Client: The target is an Asn/Gln amidotransferase domain-containing protein from Octactis speculum.

Target sequence: MTSPRPLTSSPRKSPASIVEEEGWRQVTDAAELEAIAWAVLDGHSDDVIQWRTATETKQKKRAGKILKFLVGAGMKSTKGLAAPQRLQQAIETALAAQRQTPFV

Starting nanobody: QVQLVESGGGLVQAGASLRLSCAASGSTSNYRSELMGWYRQAPGKQRELVAAIVDARGSINYADSVKGRFTISRDRAKNMVYLQMNSLKPEDTAVYYCNFKQYSWDDRKESWGQGTQVTVSS

Consultant: The structures and binding effects here are computed rather than measured, and may be mistaken.

Client: Numbering sequentially along each chain, the binder's N61 in CDR2 rests against target D29. In the model, does N61->Y tighten or loosen the complex?

Consultant: It tightens the modelled complex and becomes the incumbent. Y61 lies against target A30 and A31 and hydrogen-bonds to E34. The binder resettles, bringing its A56 onto target W38 and its R57 onto W38 and A97. Tyrosine probably suits this spot because its ring covers small hydrophobic residues while its hydroxyl reaches a carboxylate.

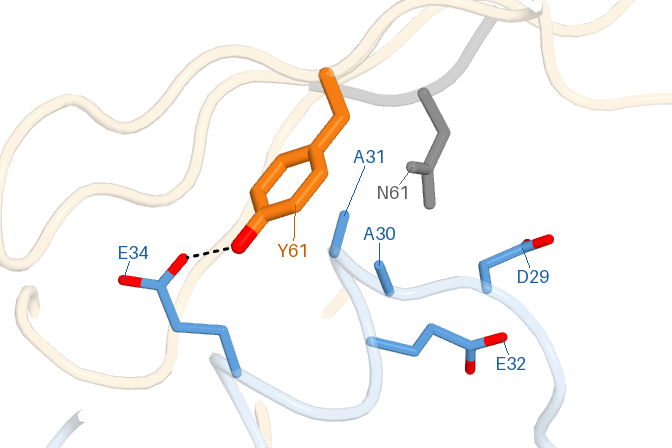
N61->Y beside target D29, A30, A31, E32 and E34, with the old side chain gray, the new one orange and the target's residues blue. The close-ups each come from a single predicted structure, whose polar contacts are dashed; some don't hold up in repeat predictions, and the text doesn't count them.

Client: The binder's R32 in CDR1 touches target W38, forms a salt bridge with D42 and hydrogen-bonds to Q98. How does binding shift, if at all, with R32->H?

Consultant: Predicted binding stays about level, so we keep R32. H32 sits against target A39 and D42, and the binder's S33 gains a hydrogen bond to the backbone of target A35. That bond and histidine's polar ring may offset the lost arginine contacts.

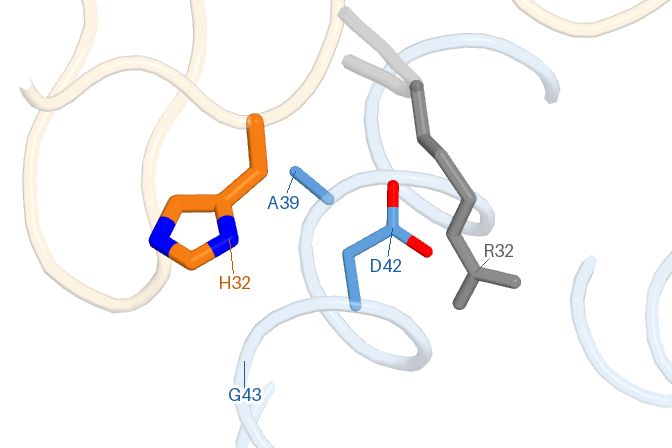
R32->H near target A39, D42 and G43, with the old binder laid onto the new pose.

Client: In CDR3, the binder's Y103 hydrogen-bonds to target E32 and lies across E32, A35 and I36. Where does Y103->D land relative to the incumbent?

Consultant: Below it in the prediction, with no reliable placement of the binder and so no new contacts to read. Aspartate removes the ring and would bring a negative charge near target E32, both plausible costs.

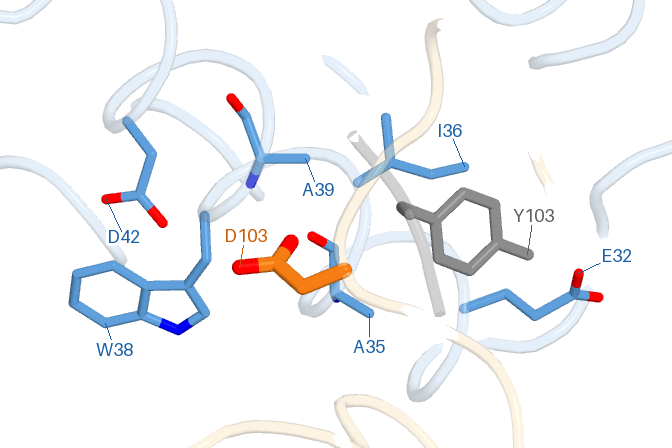
Y103->D laid onto the earlier pose, with target E32, A35, I36, W38, A39 and D42.

Client: The binder's A56 in CDR2 touches target W38. With A56->V, does the binder become less sticky?

Consultant: No, it is predicted to become stickier, and this mutant is the new incumbent. V56 still meets target W38, and its larger hydrophobic surface probably covers the indole better. The binder also moves: its S33 bonds to the backbone of target A35, while its R32 lets go of target W38 and Q98.

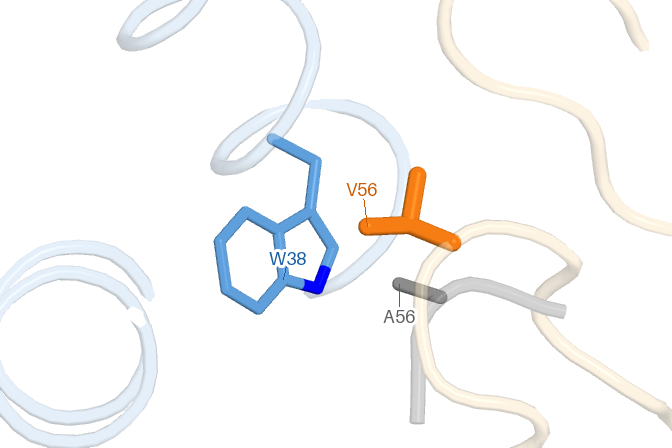
A56->V next to target W38.

Client: The binder's I60, also in CDR2, has no lasting contact with the target. Does I60->L help or hurt?

Consultant: Neither, by the prediction, so I60 stays. The binder repositions, but L60 makes no consistent contact either. Exchanging similar hydrophobic residues off the contact surface presumably changes little for the target.

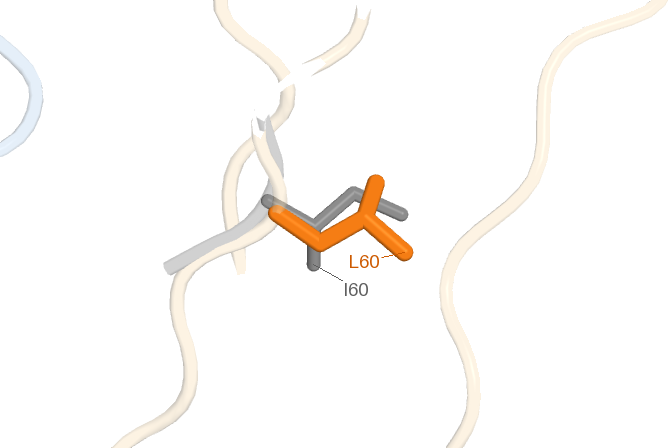
I60->L, with no target residue near enough to draw.

Client: The binder's S104 in CDR3 only grazes target A39 and S77. Does S104->A tighten or loosen the modelled complex?

Consultant: It loosens the modelled complex greatly. A104 has no stable target contact, and the binder sits differently. Such faint contacts don't explain so large a loss. The serine hydroxyl might help shape the loop, but that is conjecture.

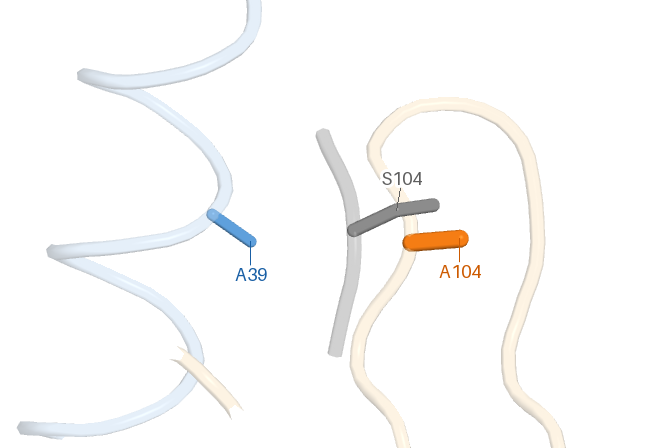
S104->A near target A39.

Client: The binder's R32 now lies against target D42 and forms a salt bridge with it. How does binding shift with R32->W?

Consultant: Predicted binding shifts downward. W32 still touches target D42, but the salt bridge is gone. Histidine managed without that bridge in an earlier background, so the trouble may be a bulky, mostly nonpolar ring beside a carboxylate, with no new bond to compensate.

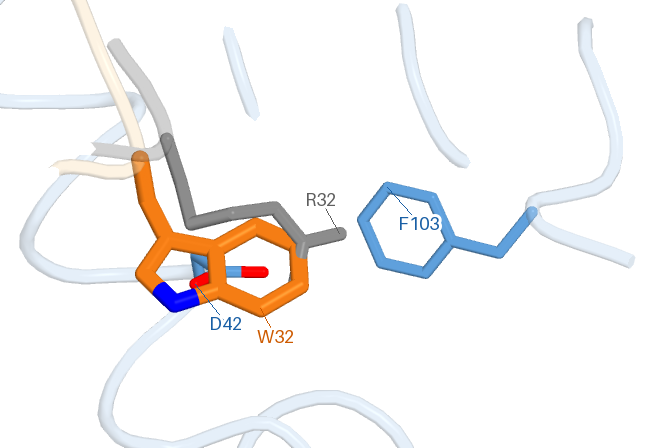
R32->W with target D42 and F103.

Client: Where does Y103->L land against the incumbent, given the binder tyrosine's hydrogen bond to target E32 and its contact with E32, A35 and I36?

Consultant: Below it, in the model. The binder adjusts, and L103 keeps target A35 and I36 but loses E32 altogether. Hydrophobic contact alone seems insufficient here, and tyrosine's reach and hydroxyl probably matter too.

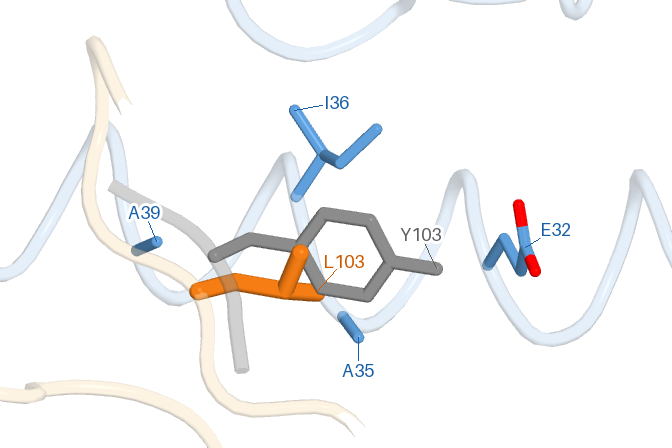
Y103->L by target E32, A35, I36 and A39, with the old binder laid onto the new pose.

Client: The binder's Y61 covers target A30, A31 and E34, and hydrogen-bonds to E34. Does Y61->A make the binder less sticky?

Consultant: Yes, far less sticky in the prediction, and the model finds no dependable arrangement for the complex. A methyl group can supply neither the ring's surface nor the hydrogen bond, which suggests that tyrosine anchors this side of the interface.

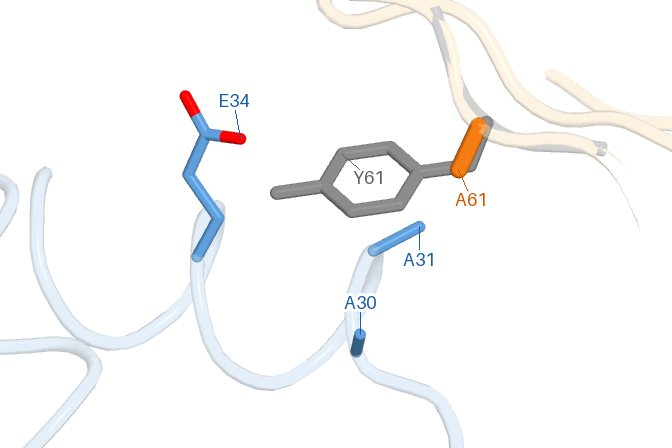
Y61->A laid onto the earlier pose, with target A30, A31 and E34.

Client: The binder's S59 in CDR2 hydrogen-bonds to target E34. Does S59->N help or hurt?

Consultant: It hurts predicted binding. N59 touches target E34 and bonds to it through both backbone and side chain, but the binder moves. Its V56 leaves target W38, and its R57 takes over from R32 in the salt bridge with target D42. Accommodating the longer side chain may cost more elsewhere than it earns locally.

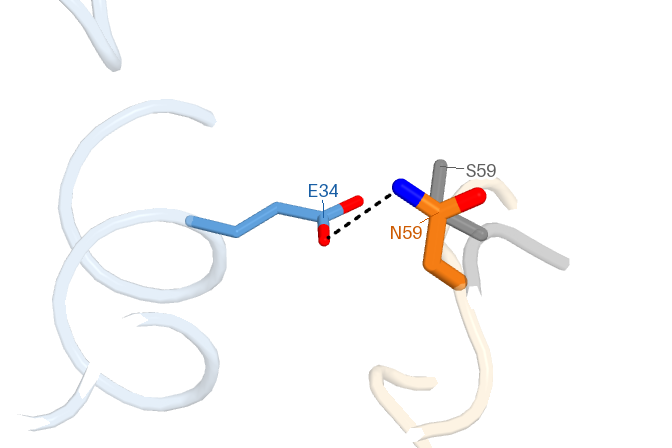
S59->N beside target E34.

Client: And S59->T, replacing that same serine bonded to target E34? Does the modelled complex tighten or loosen?

Consultant: The modelled complex tightens, making this mutant the incumbent. T59 retains the hydrogen bond and also nestles against target E34. As the binder settles, its framework W112 reaches target V19. Threonine likely works by adding a methyl group while keeping the hydroxyl at serine's short reach.

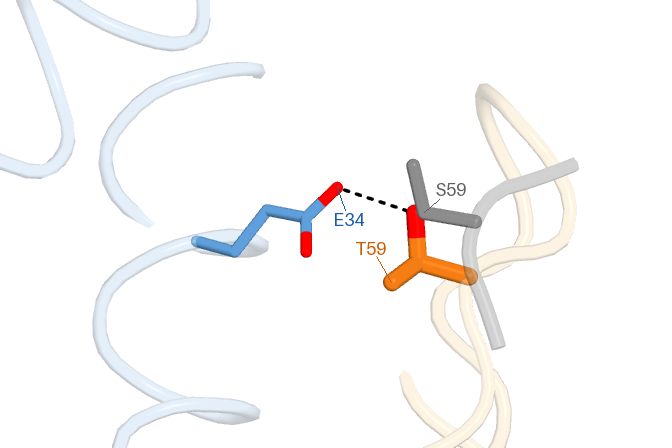
S59->T beside target E34.

Client: The binder's D107 in CDR3 makes no persistent target contact. How does binding shift with D107->G?

Consultant: It shifts sharply downward in the prediction. G107 merely brushes target S77, and the binder's neighboring R108 loses its contact with target W24. Glycine may make the loop too flexible to hold R108 in place, so a residue could matter without touching the target.

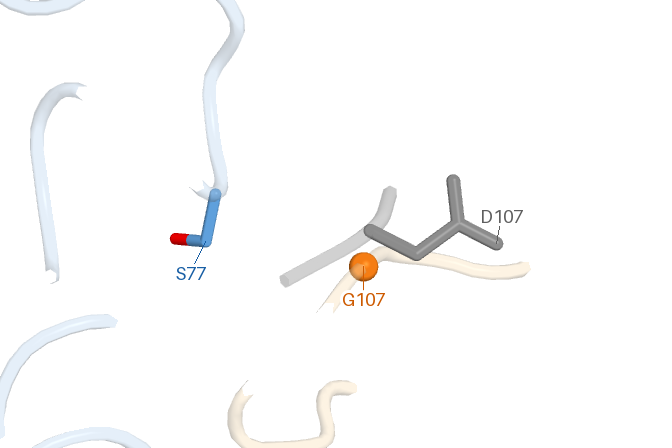
D107->G near target S77.

Client: Where does R32->L land relative to the incumbent, whose arginine still touches target D42 and pairs with its charge?

Consultant: Far below it, as modelled. L32 meets target A39 and D42 without a salt bridge. In the rearranged complex, the binder's S33 touches target A35 and its E110 pairs with target R25, but its R108 leaves target W24 and approaches the like charge of R25. Taken together, the substitutions at 32 suggest that target D42 prefers a polar or positive neighbor, and leucine is neither.

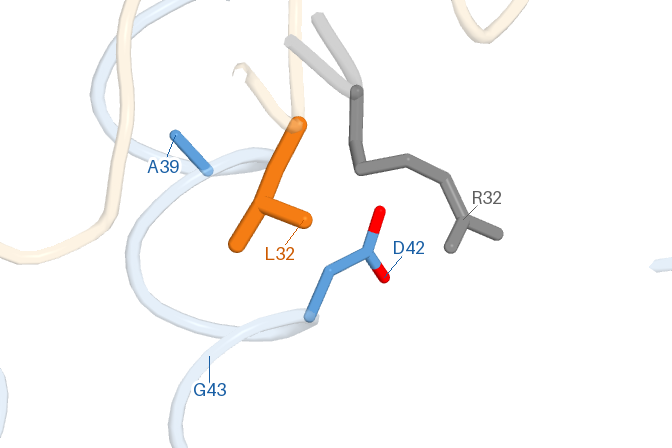
R32->L with target A39, D42 and G43.

Client: The binder's R57 in CDR2 lies along target W38 and A97 and hydrogen-bonds to target T101. With R57->V, is the binder less sticky?

Consultant: Yes, it is predicted to be less sticky. V57 keeps only target W38, and the binder's W112 slips off target V19 as the complex adjusts. Valine appears too short to span this patch, and its side chain cannot donate a hydrogen bond.

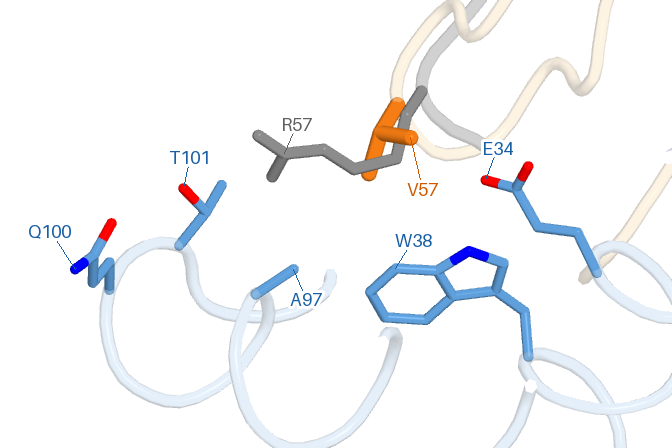
R57->V among target E34, W38, A97, Q100 and T101.

Client: The binder's Y61 rests on target A30 and A31, bonded to E34. Does Y61->W help or hurt?

Consultant: It hurts badly in the model. W61 only skims target A31, with no bond to E34. The binder is displaced, its R108 leaving target W24 and its W112 leaving target V19. Aromatic character is apparently not enough. Compared with asparagine, alanine and tryptophan, tyrosine seems to have the shape and hydroxyl position this site needs.

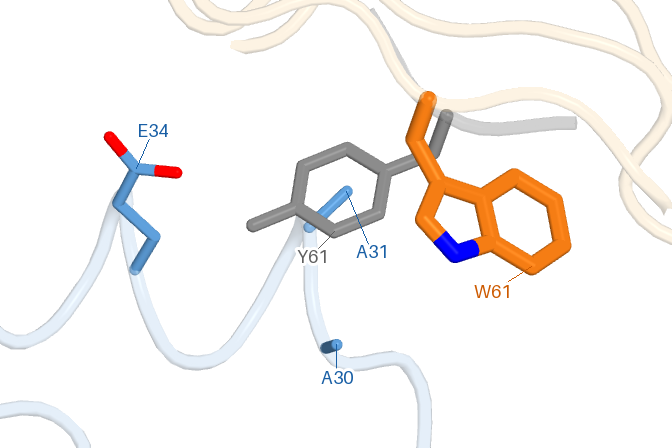
Y61->W near target A30, A31 and E34.

Client: The binder's T59 touches target E34 and hydrogen-bonds to it. Does T59->R tighten or loosen the modelled complex?

Consultant: It loosens the modelled complex considerably. R59 contacts target E34 and even forms a salt bridge with it, but the binder moves and its W112 loses target V19. As with asparagine, the longer side chain may disturb the overall fit, which a favorable charge doesn't repay.

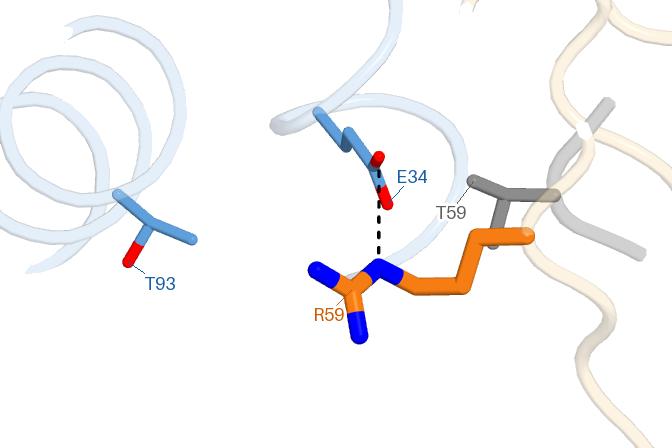
T59->R with target E34 and T93.

Client: The binder's E110 in CDR3 has only a glancing contact with target V19. How does binding shift with E110->K?

Consultant: Predicted binding drops steeply. K110 finds no regular partner, and the binder reorients. Its framework Y39 loses a hydrogen bond to target D29, its L49 comes away from that same residue, and its R57 loses the bond to target T101. The old contact explains little of this. Reversing the charge might unsettle CDR3 or bring repulsion from target R25.

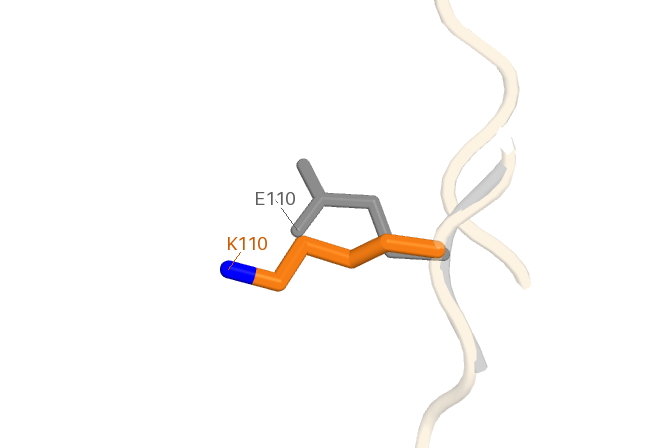
E110->K with the old binder laid onto the new pose and no target residue near enough to draw.

Client: In the present incumbent, the binder's Y103 still bonds to target E32 and covers E32, A35 and I36. Where does Y103->D land in this background?

Consultant: Far below the incumbent in the prediction, again without a trustworthy placement. The gains in CDR2 don't rescue it. Aspartate presumably sacrifices both the hydrophobic contact that leucine partly kept and a suitable partner for target E32.

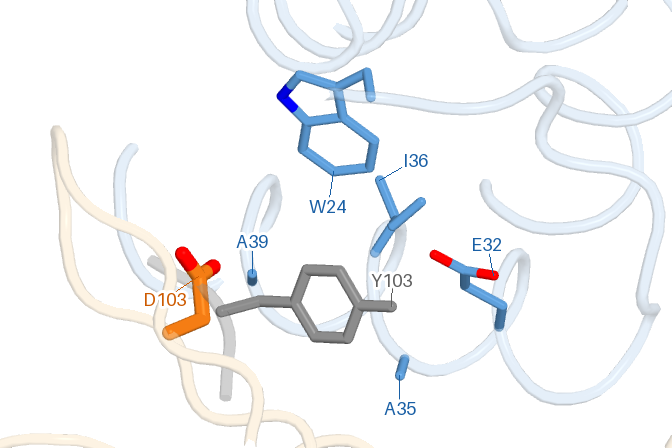
Y103->D laid onto the earlier pose, with target W24, E32, A35, I36 and A39.

Client: Which design comes out best overall?

Consultant: The one carrying N61->Y + A56->V + S59->T, all in CDR2. It is predicted to bind far better than the starting nanobody, with moderate confidence in the modelled interface.

Final sequence: QVQLVESGGGLVQAGASLRLSCAASGSTSNYRSELMGWYRQAPGKQRELVAAIVDVRGTIYYADSVKGRFTISRDRAKNMVYLQMNSLKPEDTAVYYCNFKQYSWDDRKESWGQGTQVTVSS

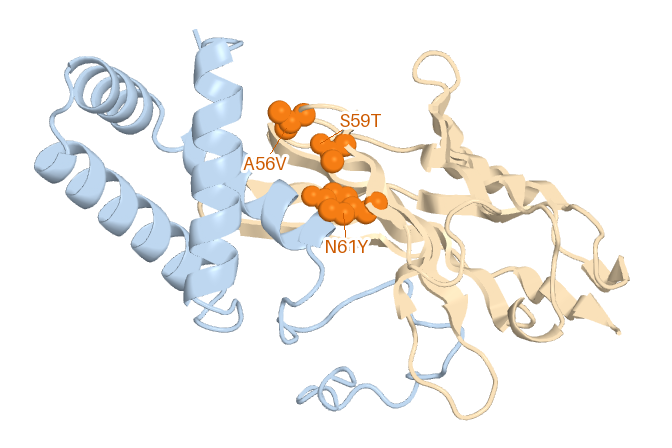
The whole final complex, with the target pale blue, the binder pale orange and the side chains that differ from the start as orange spheres.

Client: What does this target want from a binder?

Consultant: The predictions favor covering the target's helical stretch from A30 to D42 with side chains that combine hydrophobic contact and well-placed polar groups. Binder positions 61 and 103 favor tyrosine, which covers small nonpolar residues while bonding to target E34 and E32, respectively. Position 59 favors a short hydroxyl side chain against target E34, with threonine best among those tried.

Around target W38, the model prefers valine at binder position 56 and arginine at 57, which reaches on to target A97 and T101. Binder position 32, facing target D42, favors arginine or possibly histidine. At the edge, the binder's R108 on target W24 and W112 on target V19 are often lost in weaker mutants, so those contacts seem worth preserving.

The predictions argue against leucine or tryptophan at binder position 32, longer side chains at 59, valine at 57, and replacing either key tyrosine, especially with an acid at 103. They also favor keeping the binder's S104, D107 and E110, since substituting each is costly in the model even though they hardly touch the target.